Nanobody mutations against the acetolactate synthase small subunit

The target is the acetolactate synthase small subunit from the Terrabacteria group.

Target sequence: MRHVLSILVRNQSGVLVRVASMFSRREFNIDSLSVGVTETAEFSRITVVVHGDEELIDQMMKQLEKLPDVVEVQALLSAASVFRGMTLIKVRADDTNRLDVLKMAEIFRARVVDVQPTTLIFEITGDDAKVTAFLQLLSPYGILETIRTGLIALERGEHTIYQDCEEREYYGKNLL

Starting nanobody, numbered sequentially rather than by an antibody scheme: EVQLVESGGGLVQAGGSLRLSCVASGINASLIAIAWYRQPPGNERDWVATIGIRRTYYADSVKGRFTVSRDNAKNTLYLQMNSLEPEDTATYYCWDKFRAIWGQGTLVTVSS

Predicted structure:
Amino acid sequence: MRHVLSILVRNQSGVLVRVASMFSRREFNIDSLSVGVTETAEFSRITVVVHGDEELIDQMMKQLEKLPDVVEVQALLSAASVFRGMTLIKVRADDTNRLDVLKMAEIFRARVVDVQPTTLIFEITGDDAKVTAFLQLLSPYGILETIRTGLIALERGEHTIYQDCEEREYYGKNLL
Amino acid sequence: EVQLVESGGGLVQAGGSLRLSCVASGINASLIAIAWYRQPPGNERDWVATIGIRRTYYADSVKGRFTVSRDNAKNTLYLQMNSLEPEDTATYYCWDKFRAIWGQGTLVTVSS
């Protein structure tokens, strides 16, 4: 079962390593890990995609609480959250096929972000099936390199990681 | 500024109970994201329990024996420790996770 954890951490040296080590010691296979700043400079959000059963995930959430710099851990549900990632694809394209490649990109709503005499770079967002299908269609032209972000995620609605759902209090302001 | 002061430590026999307090002074808000840690003599500081924004967590070694609660009117977080064992001997600290503030600690000694 795939789980998405959102982890609010203090920006301290080594916190990312300590978080990742907790997953490694538990033999989780991490599908992706991303880290980025938040609306305040003192905190970062780590988004981790991992496979395991509910029991193993609960244990990992408790292990994360051992770390003083971990402020909050939230398990995100797919139906109640926005998940986003992005893929950049560099593909061979010359005067003989460039228009065909561009038309395929348009169908997949991929964005051209670089044009060179023999290459194109596309930016594409969407689920894994969409990206995989696009890559399969581009394969005959020559895929030169790709890179994919880890997922980022936020819970939908007015609730935030700083609030208990039932209390409606906004604890985020107290961070400042 | 906010300060955290622990109290309620002392000497207790194995099997006994003790309640620790963590009082926040200079208060502006909730005591929601606060954790208890303990440092056994000669060892590293270990996590005990967190009263988090969404739910409360306990270390496996204390689950079922220790309970965290709070009294917002007194700006006080409590750690109720039951069925104490000699291995629970440590200095207990509270930690404000948002403000990055440690208390000074309170010593708990459990004799056999």
């Amino acid at each position: 079962m795939r789980h998405v954890l959102s982890i609010l951490v203090r920006n301290q040296s080594g916190v990312l390593v300590r978080v990742a080590s907790m997953f490694s010691r538990r033999e989780f296979n991490i599908d992706s890990l991303s880290v980025g700043v938040t609306e305040t400079a003192e905190f970062s959000r780590i988004t981790v995609v991992v496979h395991g059963d509910e029991e193993l995930i609960d244990q990992m959430m408790k292990q994360l609480e051992k770390l003083p710099d971990v402020v909050e851990v939230q398990a995100l549900l797919s139906a109640a959250s926005v998940f986003r990632g992005m893929t950049l694809i560099k593909v061979r394209a010359d005067d003989t096929n460039r228009l065909d490649v561009l038309k395929m990109a348009e169908i997949f709503r991929a964005r051209v972000v670089d044009v060179q005499p023999t290459t194109l770079i596309f930016e594409i967002t969407g689920d894994d099936a969409k990206v995989t299908a696009f890559l399969q269609l581009l394969s005959p032209y020559g895929i030169l390199e790709t890179i994919r972000t880890g997922l980022i995620a936020l819970e939908r609605g007015e609730h935030t990681i700083y609030q208990d759902c039932e209390e409606r209090e906004y604890y985020g302001k107290n961070l400042l | 500024e906010v300060q955290l002061v622990e109290s309620g430590g002392g000497l207790v026999q194995a099997g006994g109970s003790l309640r620790l307090s963590c009082v926040a002074s200079g208060i502006n808000a909730s005591l929601i994201a606060i954790a208890w840690y303990r440092q056994p003599p000669g060892n590293e500081r270990d996590w005990v329990a967190t009263i988090g924004i969404r739910r409360t967590y306990y270390a496996d070694s204390v689950k079922g024996r220790f309970t965290v609660s709070r009294d917002n009117a007194k700006n006080t977080l409590y750690l109720q420790m039951n069925s104490l064992e000699p291995e629970d001997t440590a200095t207990y600290y509270c930690w404000d996770k948002f403000r990055a503030i440690w208390g000074q600690g309170t010593l708990v000694t459990v004799s056999s």

Every structure and binding effect described here is computed, not measured.

1. Q: In the starting design, the first template, Arg54 in CDR2 touches target Gln74, salt-bridges Glu155 and hydrogen-bonds to the Thr160 backbone. Binder Ser30 makes no steady contact. What does S30L/R54N do? A: Predicted binding is much weaker. The pose shifts, Asn54 hydrogen-bonds to target Glu72, and Leu30 finds no partner. Asparagine may be too short to replace arginine's contacts.

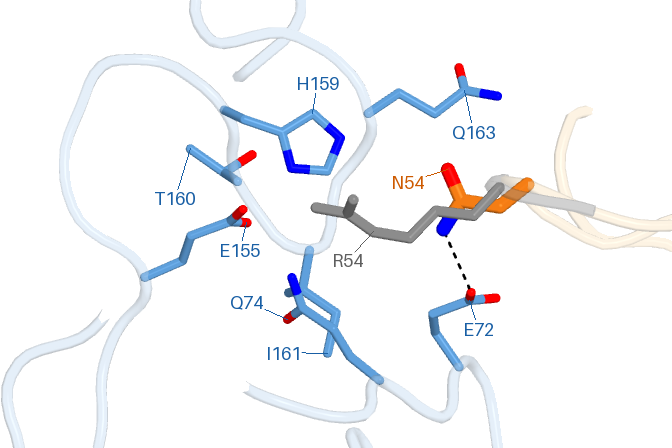
R54N, with the old side chain gray, the new one orange, and target residues including Glu72, Gln74 and Glu155 blue. Each close-up shows one of several predicted models, with close polar atoms joined by dashes; a bond that most other predictions lack is treated as absent in the text.

2. Q: Binder Ile53 lies against target Glu72, Tyr162, Gln163 and Tyr171, while Tyr58 grazes target Lys62. How does I53G/Y58R fare? A: The modelled interface deteriorates. In a shifted pose, Gly53 offers only a backbone hydrogen bond to target Glu72, Arg58 stays peripheral, and Arg54 leaves target Gln74 and Thr160. Removing the side chain at 53 probably costs useful packing.

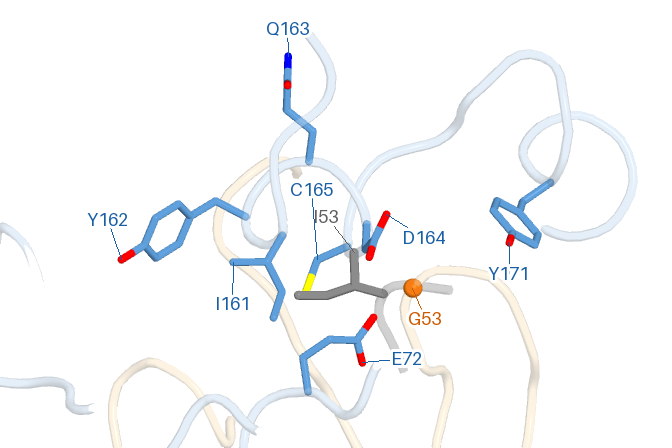
I53G beside target Glu72, Tyr162, Gln163 and Tyr171.

3. Q: Binder Tyr57 rests on target Lys62 and Glu65, and Arg99 brushes target Arg10. What about Y57R/R99K? A: It is predicted to be tolerated, without gain, so the template stays. Arg57 salt-bridges target Asp58 and touches Met61, while Lys99 remains marginal. The pose shifts, and contacts lost by binder Tyr37, Arg54 and Arg55 may cancel the benefit.

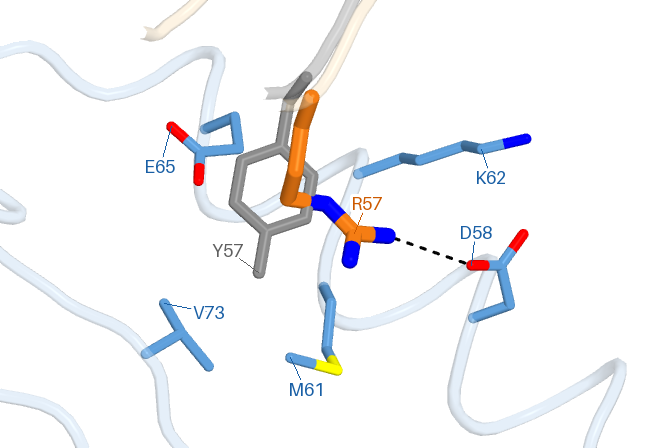
Y57R near target Asp58, Met61, Lys62 and Glu65.

4. Q: Binder Ile32 contacts target Tyr171, and Thr50 scarcely reaches target Glu65. What follows from I32T/T50I? A: The pair is predicted to be very damaging. The mutant cannot be placed reliably, and the sparse original contacts do not explain so large an effect.

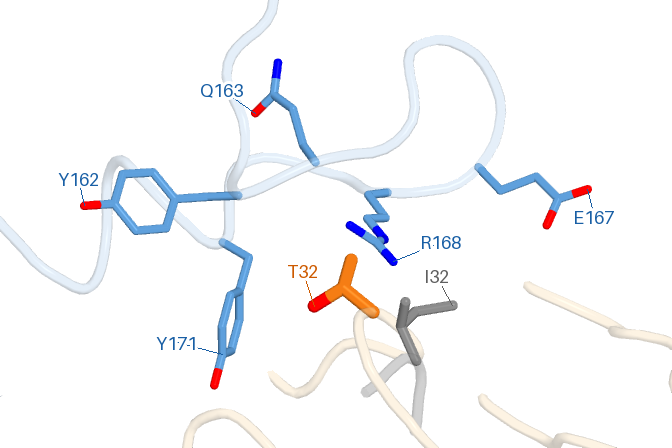
I32T with target Tyr162, Gln163 and Tyr171.

5. Q: Binder Gly52 skims target Glu72. Phe98 in CDR3 touches target Val71 and Tyr162, its backbone bonding to Arg10. What does G52S/F98Y change? A: Predicted binding is stronger, and this mutant becomes the template. Ser52 hydrogen-bonds to target Glu72, and Tyr98 adds packing against target Phe43 and Glu72. Binder Arg54 trades its salt bridge with target Glu155 for contacts with target Ile161. Either new hydroxyl could suit this partly polar patch.

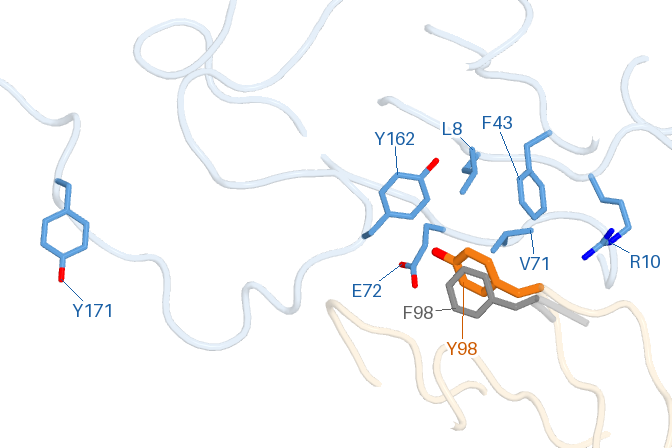
F98Y among target Arg10, Phe43, Val71, Glu72 and Tyr162.

6. Q: Binder Lys97 salt-bridges target Glu65, bonds to the Val70 backbone and touches Val71. Tyr98 has the contacts just described. How does K97Y/Y98E fare? A: It is predicted to destabilize the complex greatly. No dependable pose emerges. Losing a positive charge and adding a negative one near target Glu65 and Glu72 is a plausible cause.

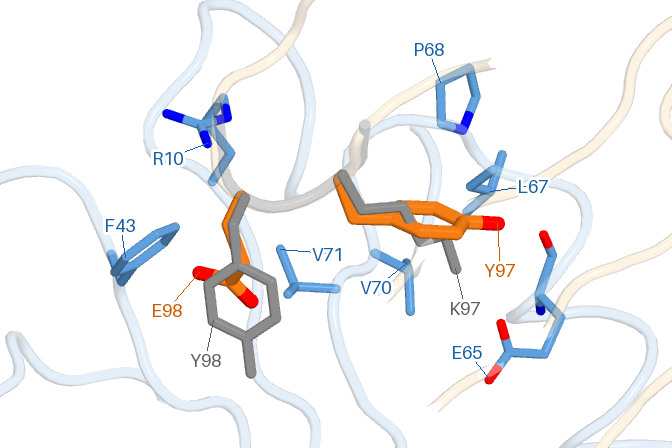
K97Y/Y98E laid onto the template's pose, near target Arg10, Phe43 and Glu65.

7. Q: With Lys97 paired to target Glu65 and Arg99 just reaching target Arg10, what does K97R/R99L do? A: Predicted binding is far weaker, and the binder's placement becomes uncertain. Arginine's broad tip may not fit where lysine's compact amine does, although Leu99 could also be responsible.

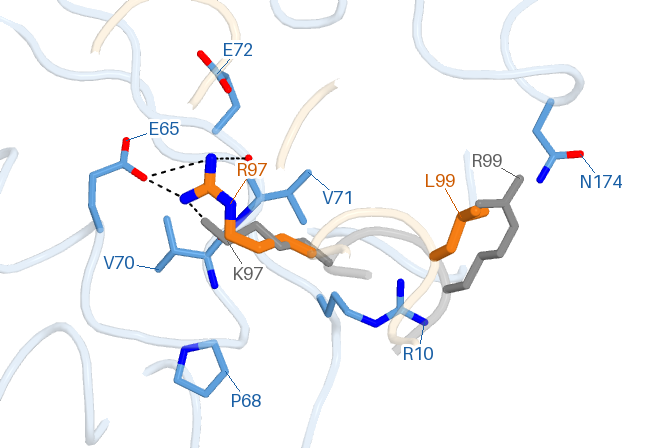
K97R/R99L near target Arg10, Glu65 and Val70.

8. Q: K97Y/Y98M replaces the lysine paired with target Glu65 and the ring against target Phe43 and Tyr162. What happens? A: The modelled interface deteriorates sharply, leaving no trustworthy pose. This time no negative charge is added, so suspicion falls on losing Lys97, though no mutant changes it alone.

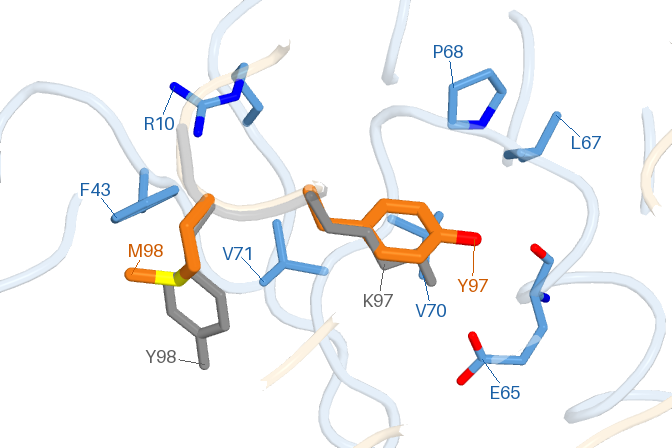
K97Y/Y98M laid onto the template's pose, near target Phe43, Glu65 and Val71.

9. Q: Binder Ile53 now touches target Glu72 and Tyr162 through Asp164, while Tyr57 covers target Met61, Lys62 and Glu65. What about I53N/Y57I? A: The modelled interface improves, making this the template. Asn53 hydrogen-bonds to target Glu72 and the Tyr162 backbone, and Ile57 lies along the target helix at Lys62, Glu65 and Lys66. Binder Ser52 and Arg55 gain bonds to target Glu65, although framework Tyr37 loses its contacts. The richer polar network probably helps, but neither mutation can take sole credit.

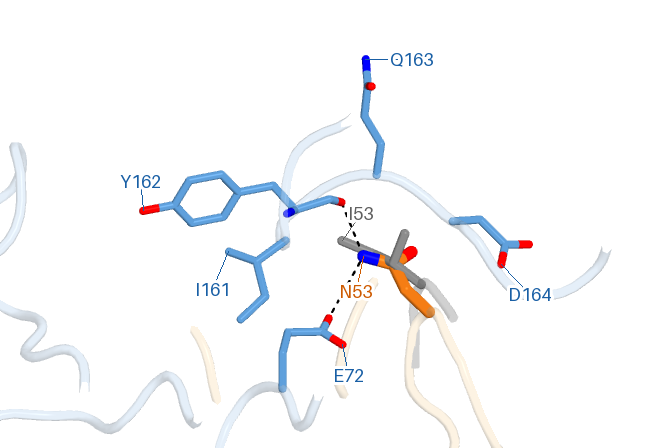
I53N beside target Glu72, Tyr162, Gln163 and Asp164.

10. Q: Neither Ser30 nor Leu31 in CDR1 steadily touches the target. What is the effect of S30L/L31G? A: It is expected to hurt. Both positions remain unengaged, and binder Ile32 gains packing against target Val71 and Tyr162, so the contacts do not explain the decline.

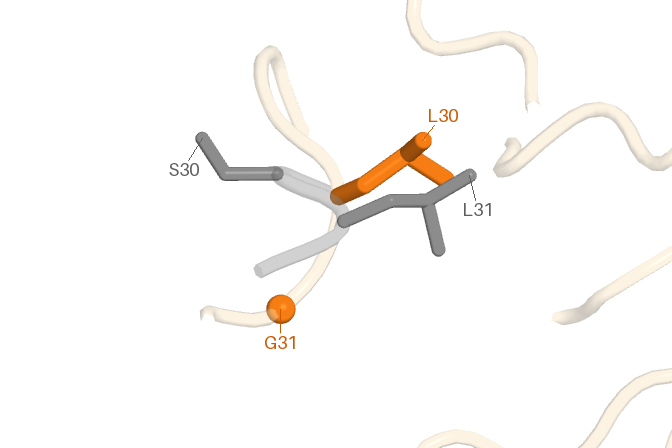
S30L/L31G, with no target residue close enough to draw.

11. Q: Binder Arg54 salt-bridges target Glu72 and contacts Gln74, Ile161 and Cys165. Binder Arg55 salt-bridges target Glu65, touches Met61 and bonds to the Val73 backbone. How does R54E/R55Y fare? A: It is predicted to be severely damaging. No reliable arrangement is found, probably because neither salt bridge can form and Glu54 would face an acidic surface.

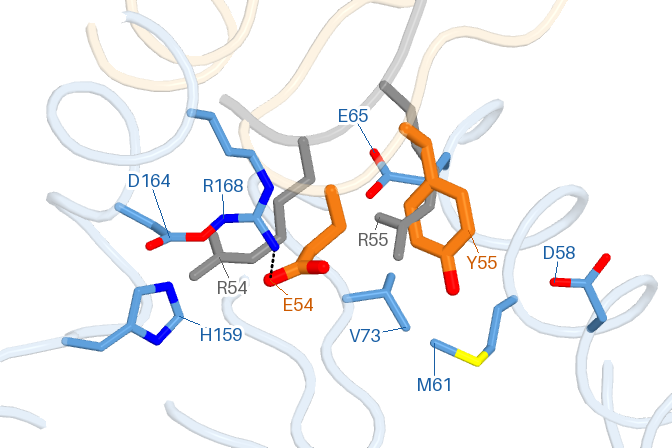
R54E/R55Y near target Asp58, Met61, Glu65 and Val73.

12. Q: Binder Asn53 hydrogen-bonds to target Glu72 and Tyr162, and Tyr98 leans on target Phe43 and Tyr162. What does N53F/Y98E do? A: Predicted binding is much weaker. Phe53 retains packing but loses those hydrogen bonds, and Glu98 loses target Tyr162. Both losses may matter, as may added negative charge near target Glu72.

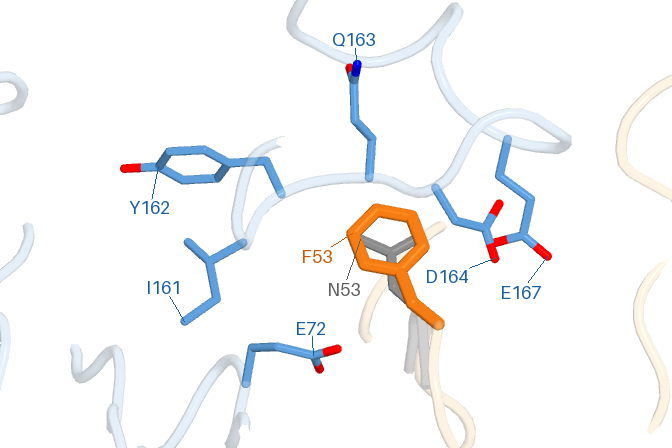
N53F beside target Glu72, Ile161, Tyr162 and Gln163.

13. Q: Binder Arg54 pairs with target Glu72, while Tyr98 meets target Phe43 and Tyr162. What comes of R54F/Y98R? A: Predicted binding is about the same, and the template is kept. Phe54 spreads over target Glu72, Val73, Gln74, Ile161 and Arg168. Binder Arg98 now salt-bridges target Glu72 and bonds to the Tyr162 backbone, so the mutations may compensate for each other.

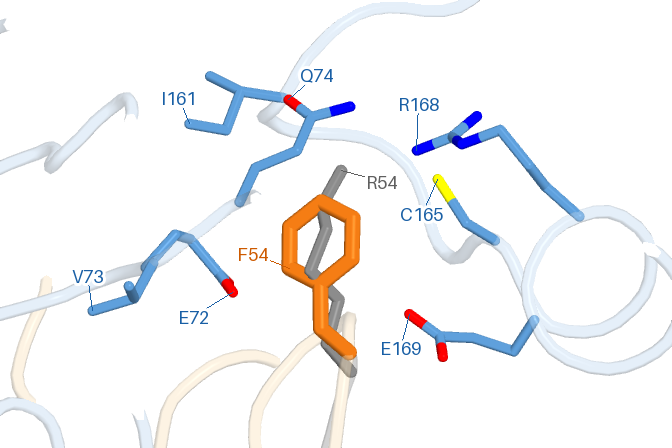
R54F among target Glu72, Val73, Gln74, Ile161 and Arg168.

14. Q: Binder Asn53 and Arg54 bond to target Glu72 and to the backbone at Tyr162 and Ile161, respectively. What about N53L/R54L? A: It is predicted to destabilize the complex. Leu53 keeps packing and has a backbone bond to target Glu72, but Leu54 touches only target Gln74. Leucine apparently offers neither the polar bonds nor the broad coverage of Phe54.

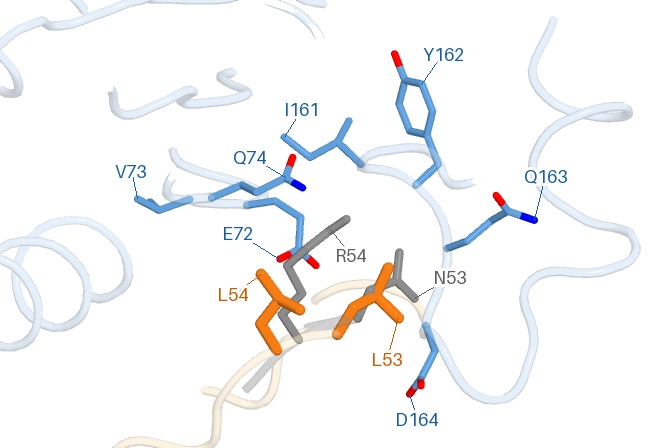
N53L/R54L near target Glu72, Gln74, Ile161 and Tyr162.

15. Q: Binder Arg55 bonds to target Glu65 and Val73, and Ile57 touches target Lys62, Glu65 and Lys66. How does R55M/I57V compare? A: Predicted binding is weaker. Met55 lies against the helix without arginine's polar bonds, and the smaller Val57 misses target Lys66. Either loss could account for this.

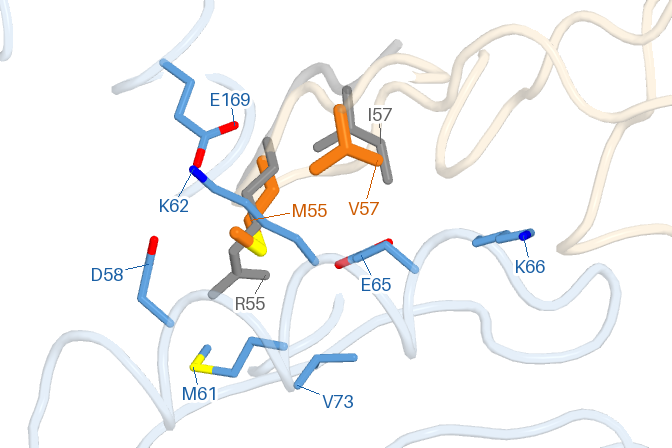
R55M/I57V beside target Met61, Lys62, Glu65 and Lys66.

16. Q: Binder Ser52 hydrogen-bonds to target Glu65, and Tyr98 contacts target Arg10, Phe43 and Tyr162. What does S52P/Y98K do? A: It is expected to hurt badly, and no credible pose results. Proline removes the hydroxyl and may distort CDR2, while lysine gives up the flat aromatic surface.

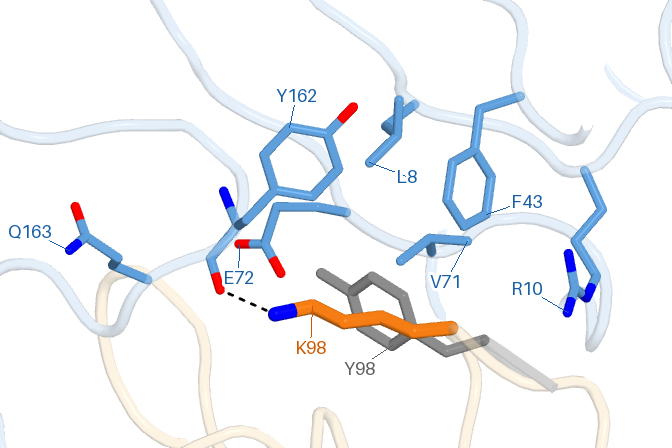
Y98K near target Arg10, Phe43, Glu72 and Tyr162.

The best design carries G52S/I53N/Y57I/F98Y. Its predicted binding is stronger than the starting design's, and its interface is modelled with moderate confidence.

Final sequence: EVQLVESGGGLVQAGGSLRLSCVASGINASLIAIAWYRQPPGNERDWVATISNRRTIYADSVKGRFTVSRDNAKNTLYLQMNSLEPEDTATYYCWDKYRAIWGQGTLVTVSS

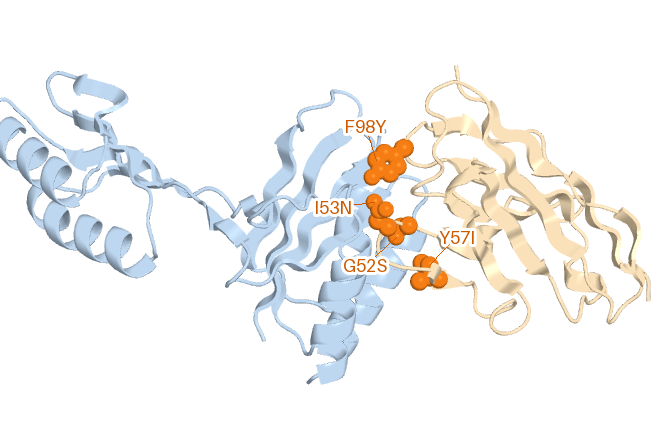
The final complex, with the target pale blue, the binder pale orange and the side chains that differ from the start as orange spheres.

The predictions favor a CDR2 that meets target Glu65 and Glu72 with hydrogen bonds and positive charge: small, polar Ser52, an amide at 53, and arginines at 54 and 55. Phe54 is tolerated alongside Arg98, and Ile57 supplies packing against the target helix. In CDR3, they favor keeping Lys97, which bonds to the target backbone at Glu65, Leu67 and Val70, and Tyr98 against target Phe43 and Tyr162. Binder Trp47, Trp95 and Ala100 also make contacts but are untested.

The predictions disfavor glutamate at binder positions 54 or 98, replacing Lys97, proline at 52, glycine at 53, and trading CDR2's polar bonds for hydrophobic contact alone. Because every mutant carries a pair of mutations, these single-position preferences remain inferences.